Reading a minibinder interface on a Crp/Fnr family regulator

A proline in a surface loop is the landmark of this site, with a hydrophobic patch to one side and polar residues to the other. The target is a Crp/Fnr family transcriptional regulator from a Myxococcales bacterium, possibly one domain of it, and the binder is a helical protein of 93 residues. All structures and binding outcomes here are computed, and none has been tested experimentally.

Target sequence: MAQYANPFEHHIQLSPEELSSLAAFISPISYQAGATLFPHGEICRDLIILQSGLVRVYYLHDAREVNLRLLCAPAVATALSSLITEEPAEEWVEAVSEVSGFRLRLCDFEAAHAGGLVERLRRALAEQHYLSMERRLRTLQWKSAEERYAYFVRHMESDIVQRMPGYHVASYLGVTPESLSRVRNKRRAGS

Starting binder: DDDDDDDDDEEERERLIKRLYFLWLFFELVVLQFRRRIDRLARRFRFAVEDGEDAEEELEKFKEKLEEILEEADEQLREIRKDMRKTEEEIAE

Folding the sequences together gives this model.
Amino acid sequence: MAQYANPFEHHIQLSPEELSSLAAFISPISYQAGATLFPHGEICRDLIILQSGLVRVYYLHDAREVNLRLLCAPAVATALSSLITEEPAEEWVEAVSEVSGFRLRLCDFEAAHAGGLVERLRRALAEQHYLSMERRLRTLQWKSAEERYAYFVRHMESDIVQRMPGYHVASYLGVTPESLSRVRNKRRAGS
Amino acid sequence: DDDDDDDDDEEERERLIKRLYFLWLFFELVVLQFRRRIDRLARRFRFAVEDGEDAEEELEKFKEKLEEILEEADEQLREIRKDMRKTEEEIAE
């Protein structure tokens, strides 16, 4: 199965001119665990390109946090629905661990530069998000916590499987933290 | 030569230095992506063997795909290094 985990992975070669143009809209970032990268209720105009760390994308359903995406570096973090629709974000994008990387002011770059690079970046981002959402949907087709976690272990990045806190994994899988804890303990004992 | 030329040269030099720093960061990002692709490939091999596939056949598939990934990475990293060298030459002017 093809993996489109990063929009720079597959077909983005930057000319010296393109890189020079892009570099003016990039700045380094560092966030502590728990920091909000993109808040709910604001129109998202930027991307964060992760060089290290773990991030989650979530929304509230009946006052419960539901994790839609779990990310580990290298990855692009953004409130994509807001970036596409130009409406206030319905989701939060939050650092789960300390994160570092850089912020790209995408909409400012688009306003200053026409051309194929912006189109390629947006396409790669959309393709990555589609595959990420399809992966979650396939995971949710399984009935039991055990089956969902087995699928998760096979298909998620190793860094997420190993480092993402259990309650965030449980939210992503649509199971209780208690059920996931039992499943994880059973797998460890059966090894 | 003049004060106006000196200011323009300084601004261009600063742009080129910033470009060089971001080429270096981009190089690092490509290395990280390369490592992710190898990890993904290694996991596919591991789970195929656990699922009962022929271990020797699956290892051969893994080696072949790994070589393809390494060639792609080498090509991309060479292109970034070329751009870094070109930028360094422009800074030296």
């Amino acid at each position: 199965m093809a993996q489109y985990a990063n929009p720079f992975e597959h077909h983005i070669q930057l000319s010296p001119e393109e890189l020079s143009s892009l570099a003016a809209f990039i700045s380094p970032i560092s966030y502590q665990a728990g920091a909000t990268l993109f808040p709910h209720g604001e129109i998202c105009r930027d991307l964060i390109i992760l060089q290290s760390g773990l991030v989650r994308v979530y929304y509230l359903h009946d006052a419960r946090e539901v994790n839609l995406r779990l990310l580990c570096a290298p990855a692009v973090a953004t409130a994509l629905s807001s970036l596409i629709t130009e409406e206030p974000a319905e989701e939060w994008v939050e650092a789960v661990s300390e994160v570092s990387g850089f912020r790209l002011r995408l909409c400012d770059f688009e306003a200053a530069h026409a051309g194929g690079l912006v189109e390629r970046l947006r396409r790669a981002l959309a393709e990555q998000h589609y595959l990420s959402m399809e992966r979650r949907l396939r995971t949710l087709q399984w009935k039991s916590a055990e089956e969902r976690y087995a699928y998760f272990v096979r298909h998620m990045e190793s860094d997420i499987v190993q480092r993402m806190p259990g309650y965030h994994v449980a939210s992503y899988l649509g199971v209780t933290p208690e059920s996931l804890s039992r499943v994880r303990n059973k797998r460890r004992a059966g090894s | 030569d003049d004060d106006d030329d000196d200011d323009d040269d300084e601004e261009e030099r600063e742009r080129l230095i910033k470009r060089l720093y971001f080429l270096w960061l981009f190089f690092e990002l490509v290395v990280l992506q390369f490592r992710r692709r190898i990890d993904r490939l290694a996991r596919r091999f591991r789970f195929a063997v656990e699922d009962g596939e022929d271990a020797e056949e699956e290892l051969e598939k893994f080696k072949e795909k790994l070589e393809e990934i390494l060639e792609e990475a080498d090509e991309q990293l060479r292109e970034i290094r070329k751009d870094m060298r070109k930028t360094e030459e422009e800074i030296a002017e």

The binder's first helix supplies the main contacts. Its F22, L23, F26 and L29 cover hydrophobic target residues, its L32, Q33 and R36 surround the proline, target P74, and its later residues reach target E9 and R154 through S158. Substitutions always refer to the binder, and each trial is compared with the parent, the best design so far.

1. L23A/R43E/F47Y/D83N is expected to be a much weaker binder. In the parent, L23 rests on target L19, F47 lies against target R154, and R43 donates hydrogen bonds to the backbone of target R154 and M156. Glutamate cannot donate those bonds, which may matter, but the variant has no reliable pose to inspect.

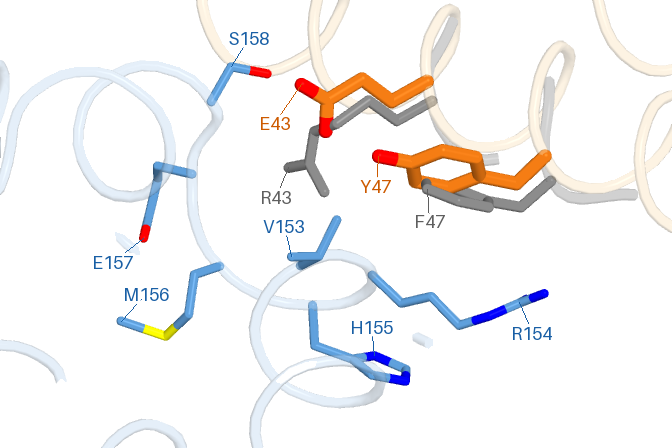
R43E and F47Y near target R154 to S158, overlaid on the parent's pose, with old side chains gray, new ones orange and target residues blue. The close-ups each come from a single predicted structure, whose polar contacts are dashed; the description keeps to bonds found in a majority of the models.

2. For K18R/L25Q/Q33I, the predicted effect is strongly negative. The parent's Q33 contacts target E9 and P74, whereas K18 and L25 only graze the target. The variant cannot be placed with confidence, and these modest contacts do not explain so large a loss.

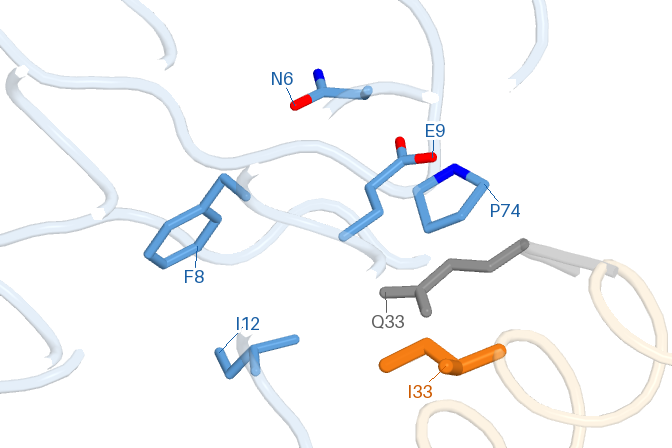
Q33I beside target F8, E9 and P74.

3. K18L/R40H/R43Y is computed to be highly unfavorable, and no dependable pose emerges. The binder gives up both the R40 salt bridge to target E9 and the R43 side chain that bonds to the target backbone. Histidine is shorter than arginine and mostly uncharged, so it is probably a poor partner for the glutamate.

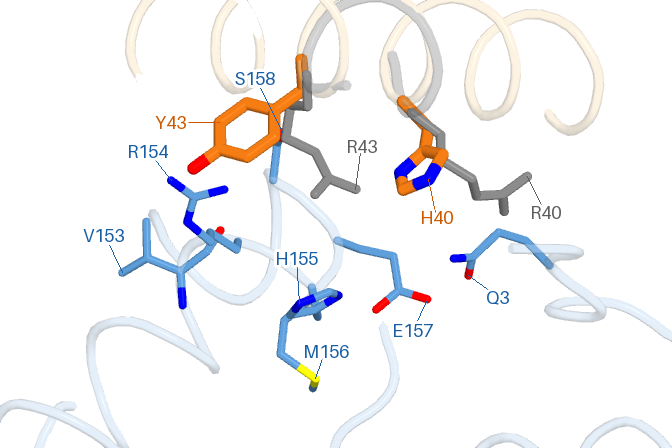
R43Y and R40H near target Q3 and V153 to S158, overlaid on the parent's pose.

4. Q33K/R43Y/R44F is strongly disfavored by the calculation, and its placement is uncertain. The parent's R44 only brushes target M1, so the larger losses may be Q33 at target P74 and R43 at the target backbone. A rigid tyrosine is unlikely to reach carbonyl oxygens as a flexible cation does.

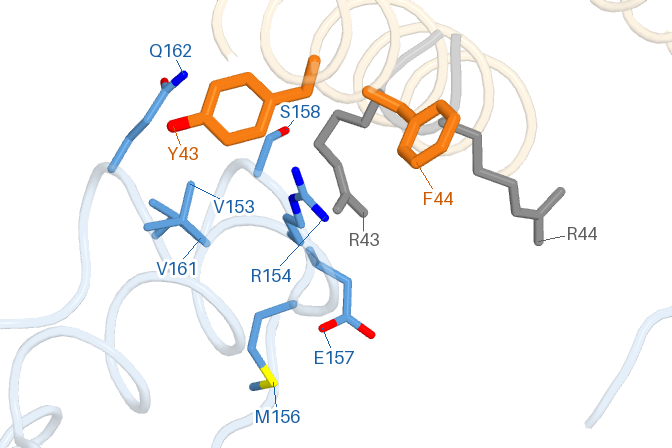
R43Y and R44F near target R154, M156 and S158.

5. K18R/R19F/D39R is predicted to be severely deleterious. The parent's K18 and R19 make only glancing contacts, while D39 hydrogen-bonds to target S158. Arginine at 39 would add positive charge beside binder R36, R40 and R43, a possible cause that cannot be checked without a credible pose.

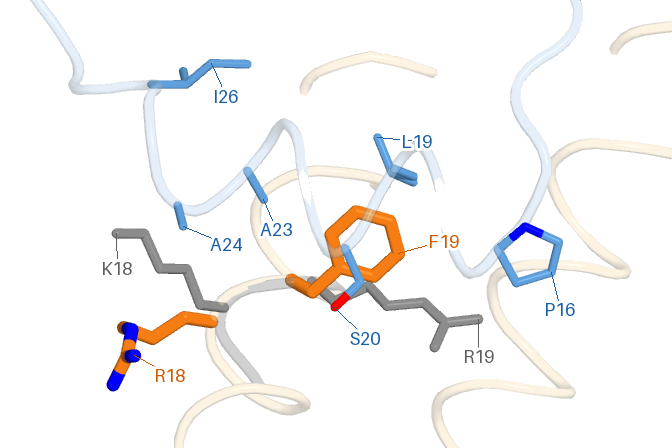
R19F and K18R near target P16, L19, S20 and A23, overlaid on the parent's pose.

6. With R36K/R37G/R43E, the design is expected to be a far weaker binder, with no well-defined pose. The parent's R36 bonds to the backbone of target C72, A73 and P74. The variant alters that contact, reverses the charge at 43 and introduces a glycine that could loosen the helix.

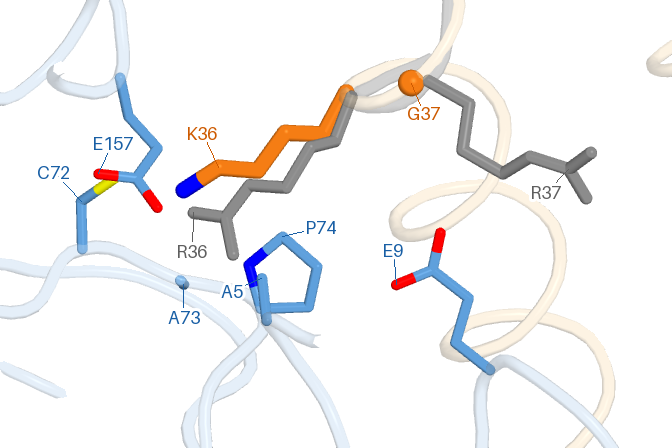
R36K and R37G near target E9 and C72 to P74, overlaid on the parent's pose.

7. Q33I/R43K/Q76Y is predicted to be beneficial and becomes the parent. Binder I33 puts a hydrocarbon surface against target P74, and K43 bonds to the backbone of target V153 and M156, where arginine used R154 and M156. Unlike glutamate or tyrosine, lysine keeps a flexible, positive donor here. Binder Y76, on the second helix, only skims target Q13, as the glutamine did. Q33I also appeared in trial 2, so its value cannot be read from either set alone.

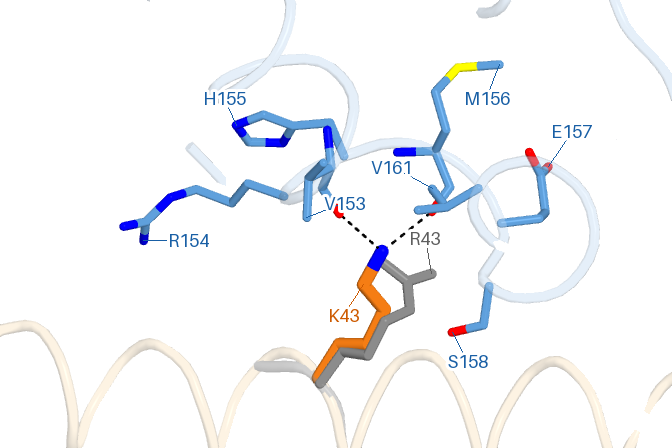
R43K beside target V153, R154 and M156.

8. The calculation favors K18R/R19F/F22V/R36Q, and all four substitutions carry forward. Binder F19 covers target P16, L19 and S20, where arginine hardly made contact, and the smaller V22 adds target L19 and A23 to its contact with target I26. Binder R18 lightly touches target A23 and A24. Binder Q36 gives up arginine's backbone bonds and its salt bridge to target E9, but stays on P74 and bonds to target N6, while binder R37 pairs with E9. Broader hydrophobic packing plausibly drives the gain. Trial 5 shared K18R/R19F, which casts suspicion on D39R, though the parents differ.

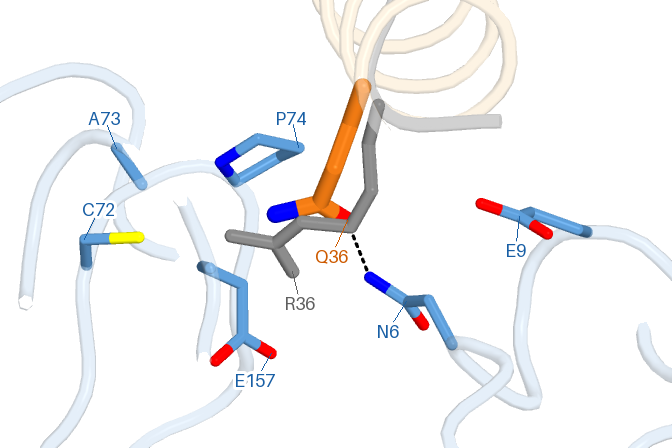
R36Q among target N6, E9 and P74.

9. L25F/I33L/R40V has a large negative predicted effect. The pose shifts, and binder F25 meets target I26, L47, I49 and L104, where leucine lay on target F102. Binder L33 contacts target F8 instead of E9 and P74, and V40 loses the salt bridge to E9. Although new packing appears elsewhere, binder L32 slips off target Q51 and Q36 off P74. Added hydrophobic contact apparently cannot make up for the displaced helix.

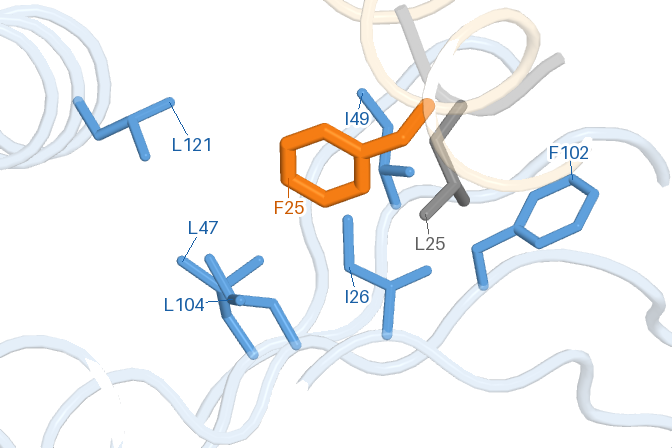
L25F near target I26, L47, I49 and L104, with the parent overlaid on the new pose.

10. D39T/F47L/D83S is computed to be very unfavorable. In the parent, D39 bonds to target S158, F47 lies on target R154, and D83 rests on target P16. Leucine lacks the flat ring that suits an arginine side chain, but no trustworthy pose is available to separate the three changes.

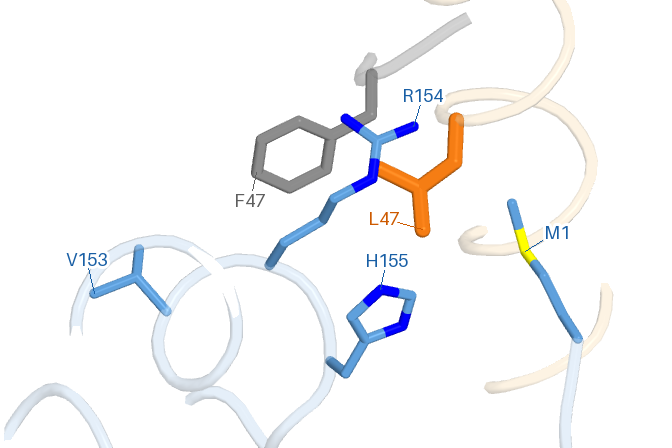
F47L beside target V153, R154 and H155.

11. I17K/Y21W/L25Q is expected to be a stronger binder and is the new parent. Binder W21 spreads over target I26, S27 and P28, where tyrosine only grazed P28. Binder Q25 keeps leucine's contact with target F102 and adds hydrogen bonds to target Q51, one involving backbone. Binder R18 now bonds to the backbone of target A23 and I26, while position 17 stays off the interface. The larger ring and new polar bonds probably both help. This parent contains every substitution from trial 2, a sign of how much context matters.

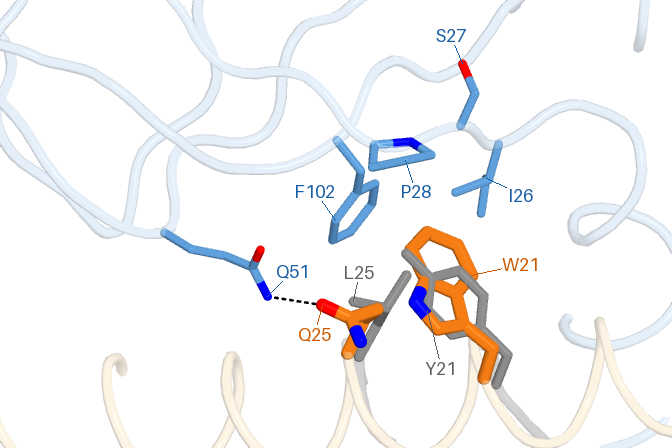
L25Q and Y21W against target I26, S27, P28, Q51 and F102.

12. The calculation heavily disfavors F19H/L32I/R40V/R44L and finds no convincing pose. The changes touch the parent's packing of F19 on target L19 and S20, its packing of L32 on target Q51 and P74, and its R40 salt bridge to target E9. A more polar ring and the missing charge could each contribute.

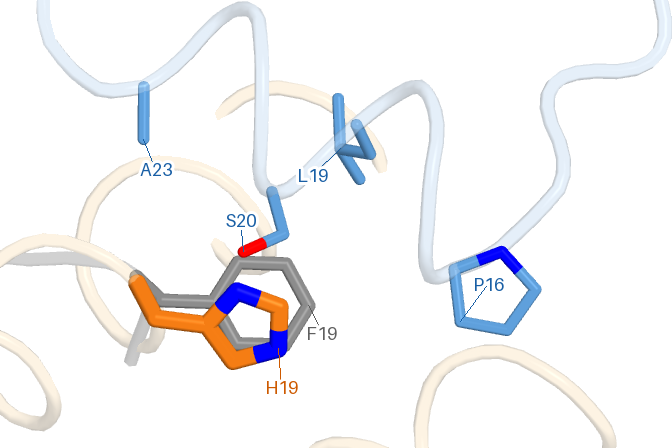
F19H near target P16, L19, S20 and A23, overlaid on the parent's pose.

13. D8E/V30E/R37Q is predicted to be neutral, so the parent stays. None of these positions holds a steady target contact in the parent, which likely explains the tolerance. Binder Q37 just reaches target H10, and binder V22 loses its contact with target L19.

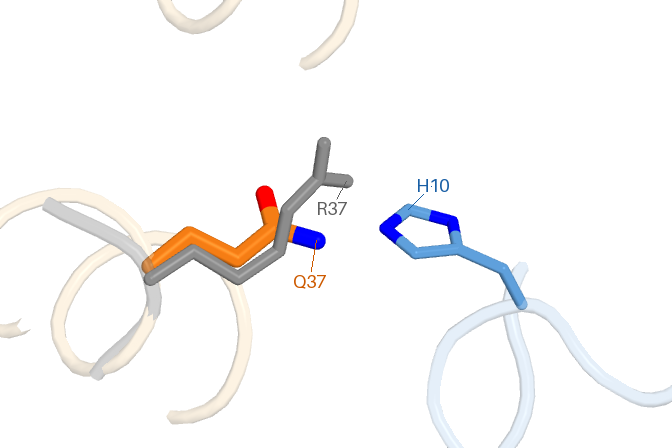
R37Q near target H10.

14. For L29R/I33K/R40S/R44K, the predicted effect is sharply negative, and the pose is unresolved. The parent's L29 packs against target F8 and I49, and its I33 against target N6, F8 and P74. Burying positive charges on this largely nonpolar surface is probably costly, and serine at 40 cannot form the salt bridge to target E9.

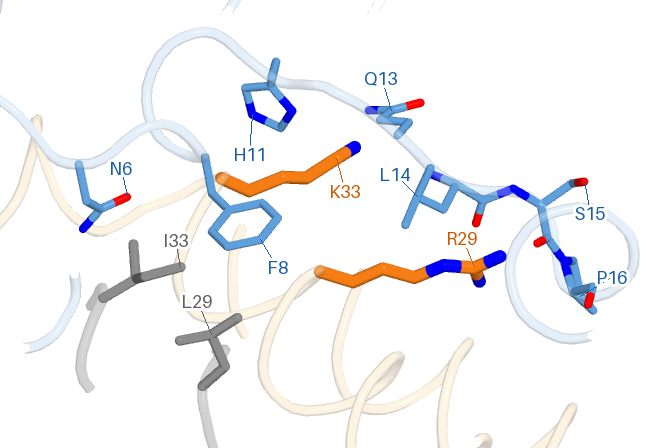
L29R and I33K near target N6, F8 and L14, overlaid on the parent's pose.

15. R18K/L29I/I33Q/D39L is computed to make little difference and is not kept. Binder K18 preserves arginine's backbone bonds, and I29 stays on target I49 while trading target F8 for P7, Q51 and F102. Binder Q33 remains on target P74 and bonds to the backbone of target N6 and P7. Binder L39 loses the bond to target S158, so that bond seems dispensable here, perhaps offset by a new salt bridge from binder R35 to target D159.

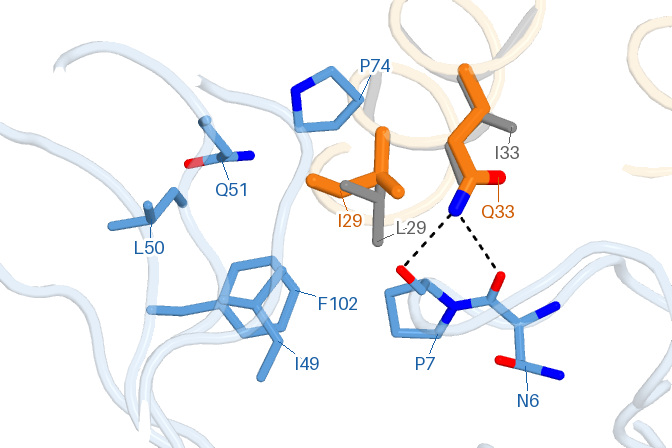
L29I and I33Q among target N6, P7, I49, Q51 and P74.

16. R18M/Q25N/F26S is predicted to be markedly deleterious. Binder M18 loses the bonds to the backbone of target A23 and I26, and the shorter N25 still bonds to target Q51 but without the backbone interaction. The parent's F26 nestles among target F8, L14, L19 and F102, whereas serine only grazes L19. Emptying that hydrophobic patch may be the largest cost, though it is not tested alone.

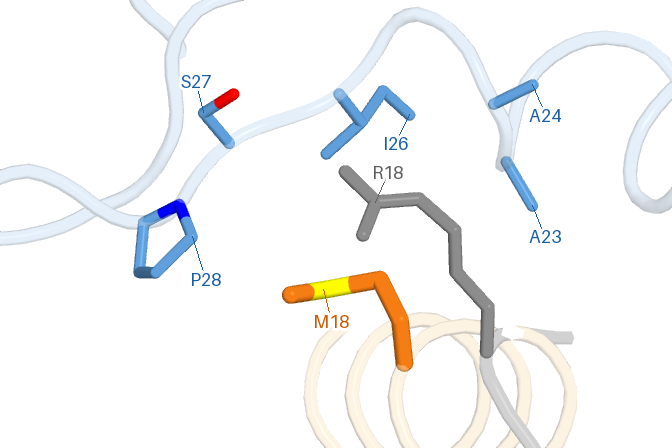
R18M beside target A23, A24 and I26.

17. K17E/Q36R/E50K is neither favored nor disfavored by the calculation, and the parent stands. Binder R36 regains its salt bridge to target E9 and its bonds to the backbone of target C72, A73 and P74. Binder K50, however, sits near the like charge of target R187, and position 17 still makes no steady contact. Gain and repulsion may cancel, or the arginine may simply add little.

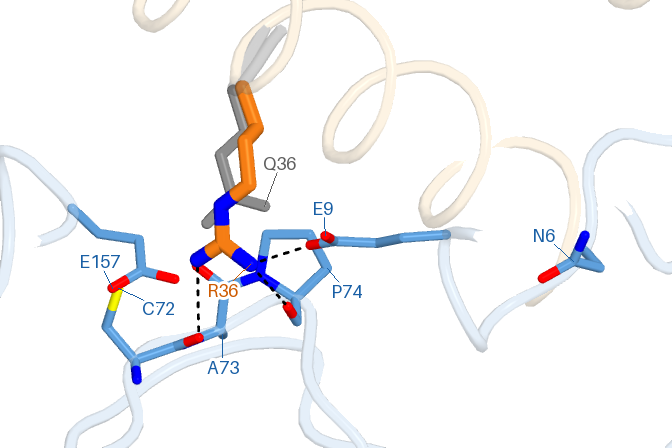
Q36R among target E9, C72, A73, P74 and E157.

The best design is the one from trial 11, which also carries the substitutions of trials 7 and 8. Its interface is modelled with confidence, and it is expected to be a much stronger binder than the start.

Final binder: DDDDDDDDDEEERERLKRFLWVLWQFFELVVLIFRQRIDRLAKRFRFAVEDGEDAEEELEKFKEKLEEILEEADEYLREIRKDMRKTEEEIAE

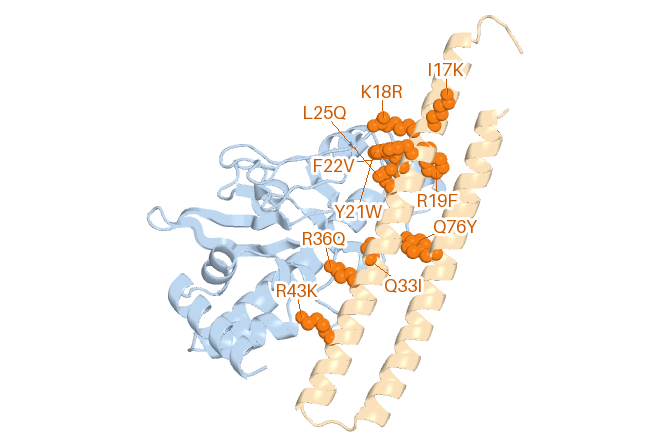
The final complex, with the target pale blue, the binder pale orange and side chains that differ from the start as orange spheres.

The predictions favor a continuous hydrophobic face on the binder's first helix: aromatic rings at 19, 21 and 26, a compact valine at 22, and aliphatic side chains at 29 and 32. Together these cover target F8, L14, L19, I26, P28, I49 and P74. Binder position 33 accepts isoleucine or glutamine against the proline, and 36 accepts glutamine or arginine.

Around that face, the predictions favor well-placed polar groups on the binder: arginine or lysine at 18 and lysine at 43 for the target backbone, glutamine at 25 for target Q51, and arginine at 40 for target E9. Binder F47 and D51 meet target R154, and D83 rests on target P16.

They argue against charges at binder positions 29 and 33, a small polar residue at 26, glutamate or tyrosine at 43, and replacing R40 or F47. Every substitution was made alongside others, so these are patterns across variants, not isolated effects.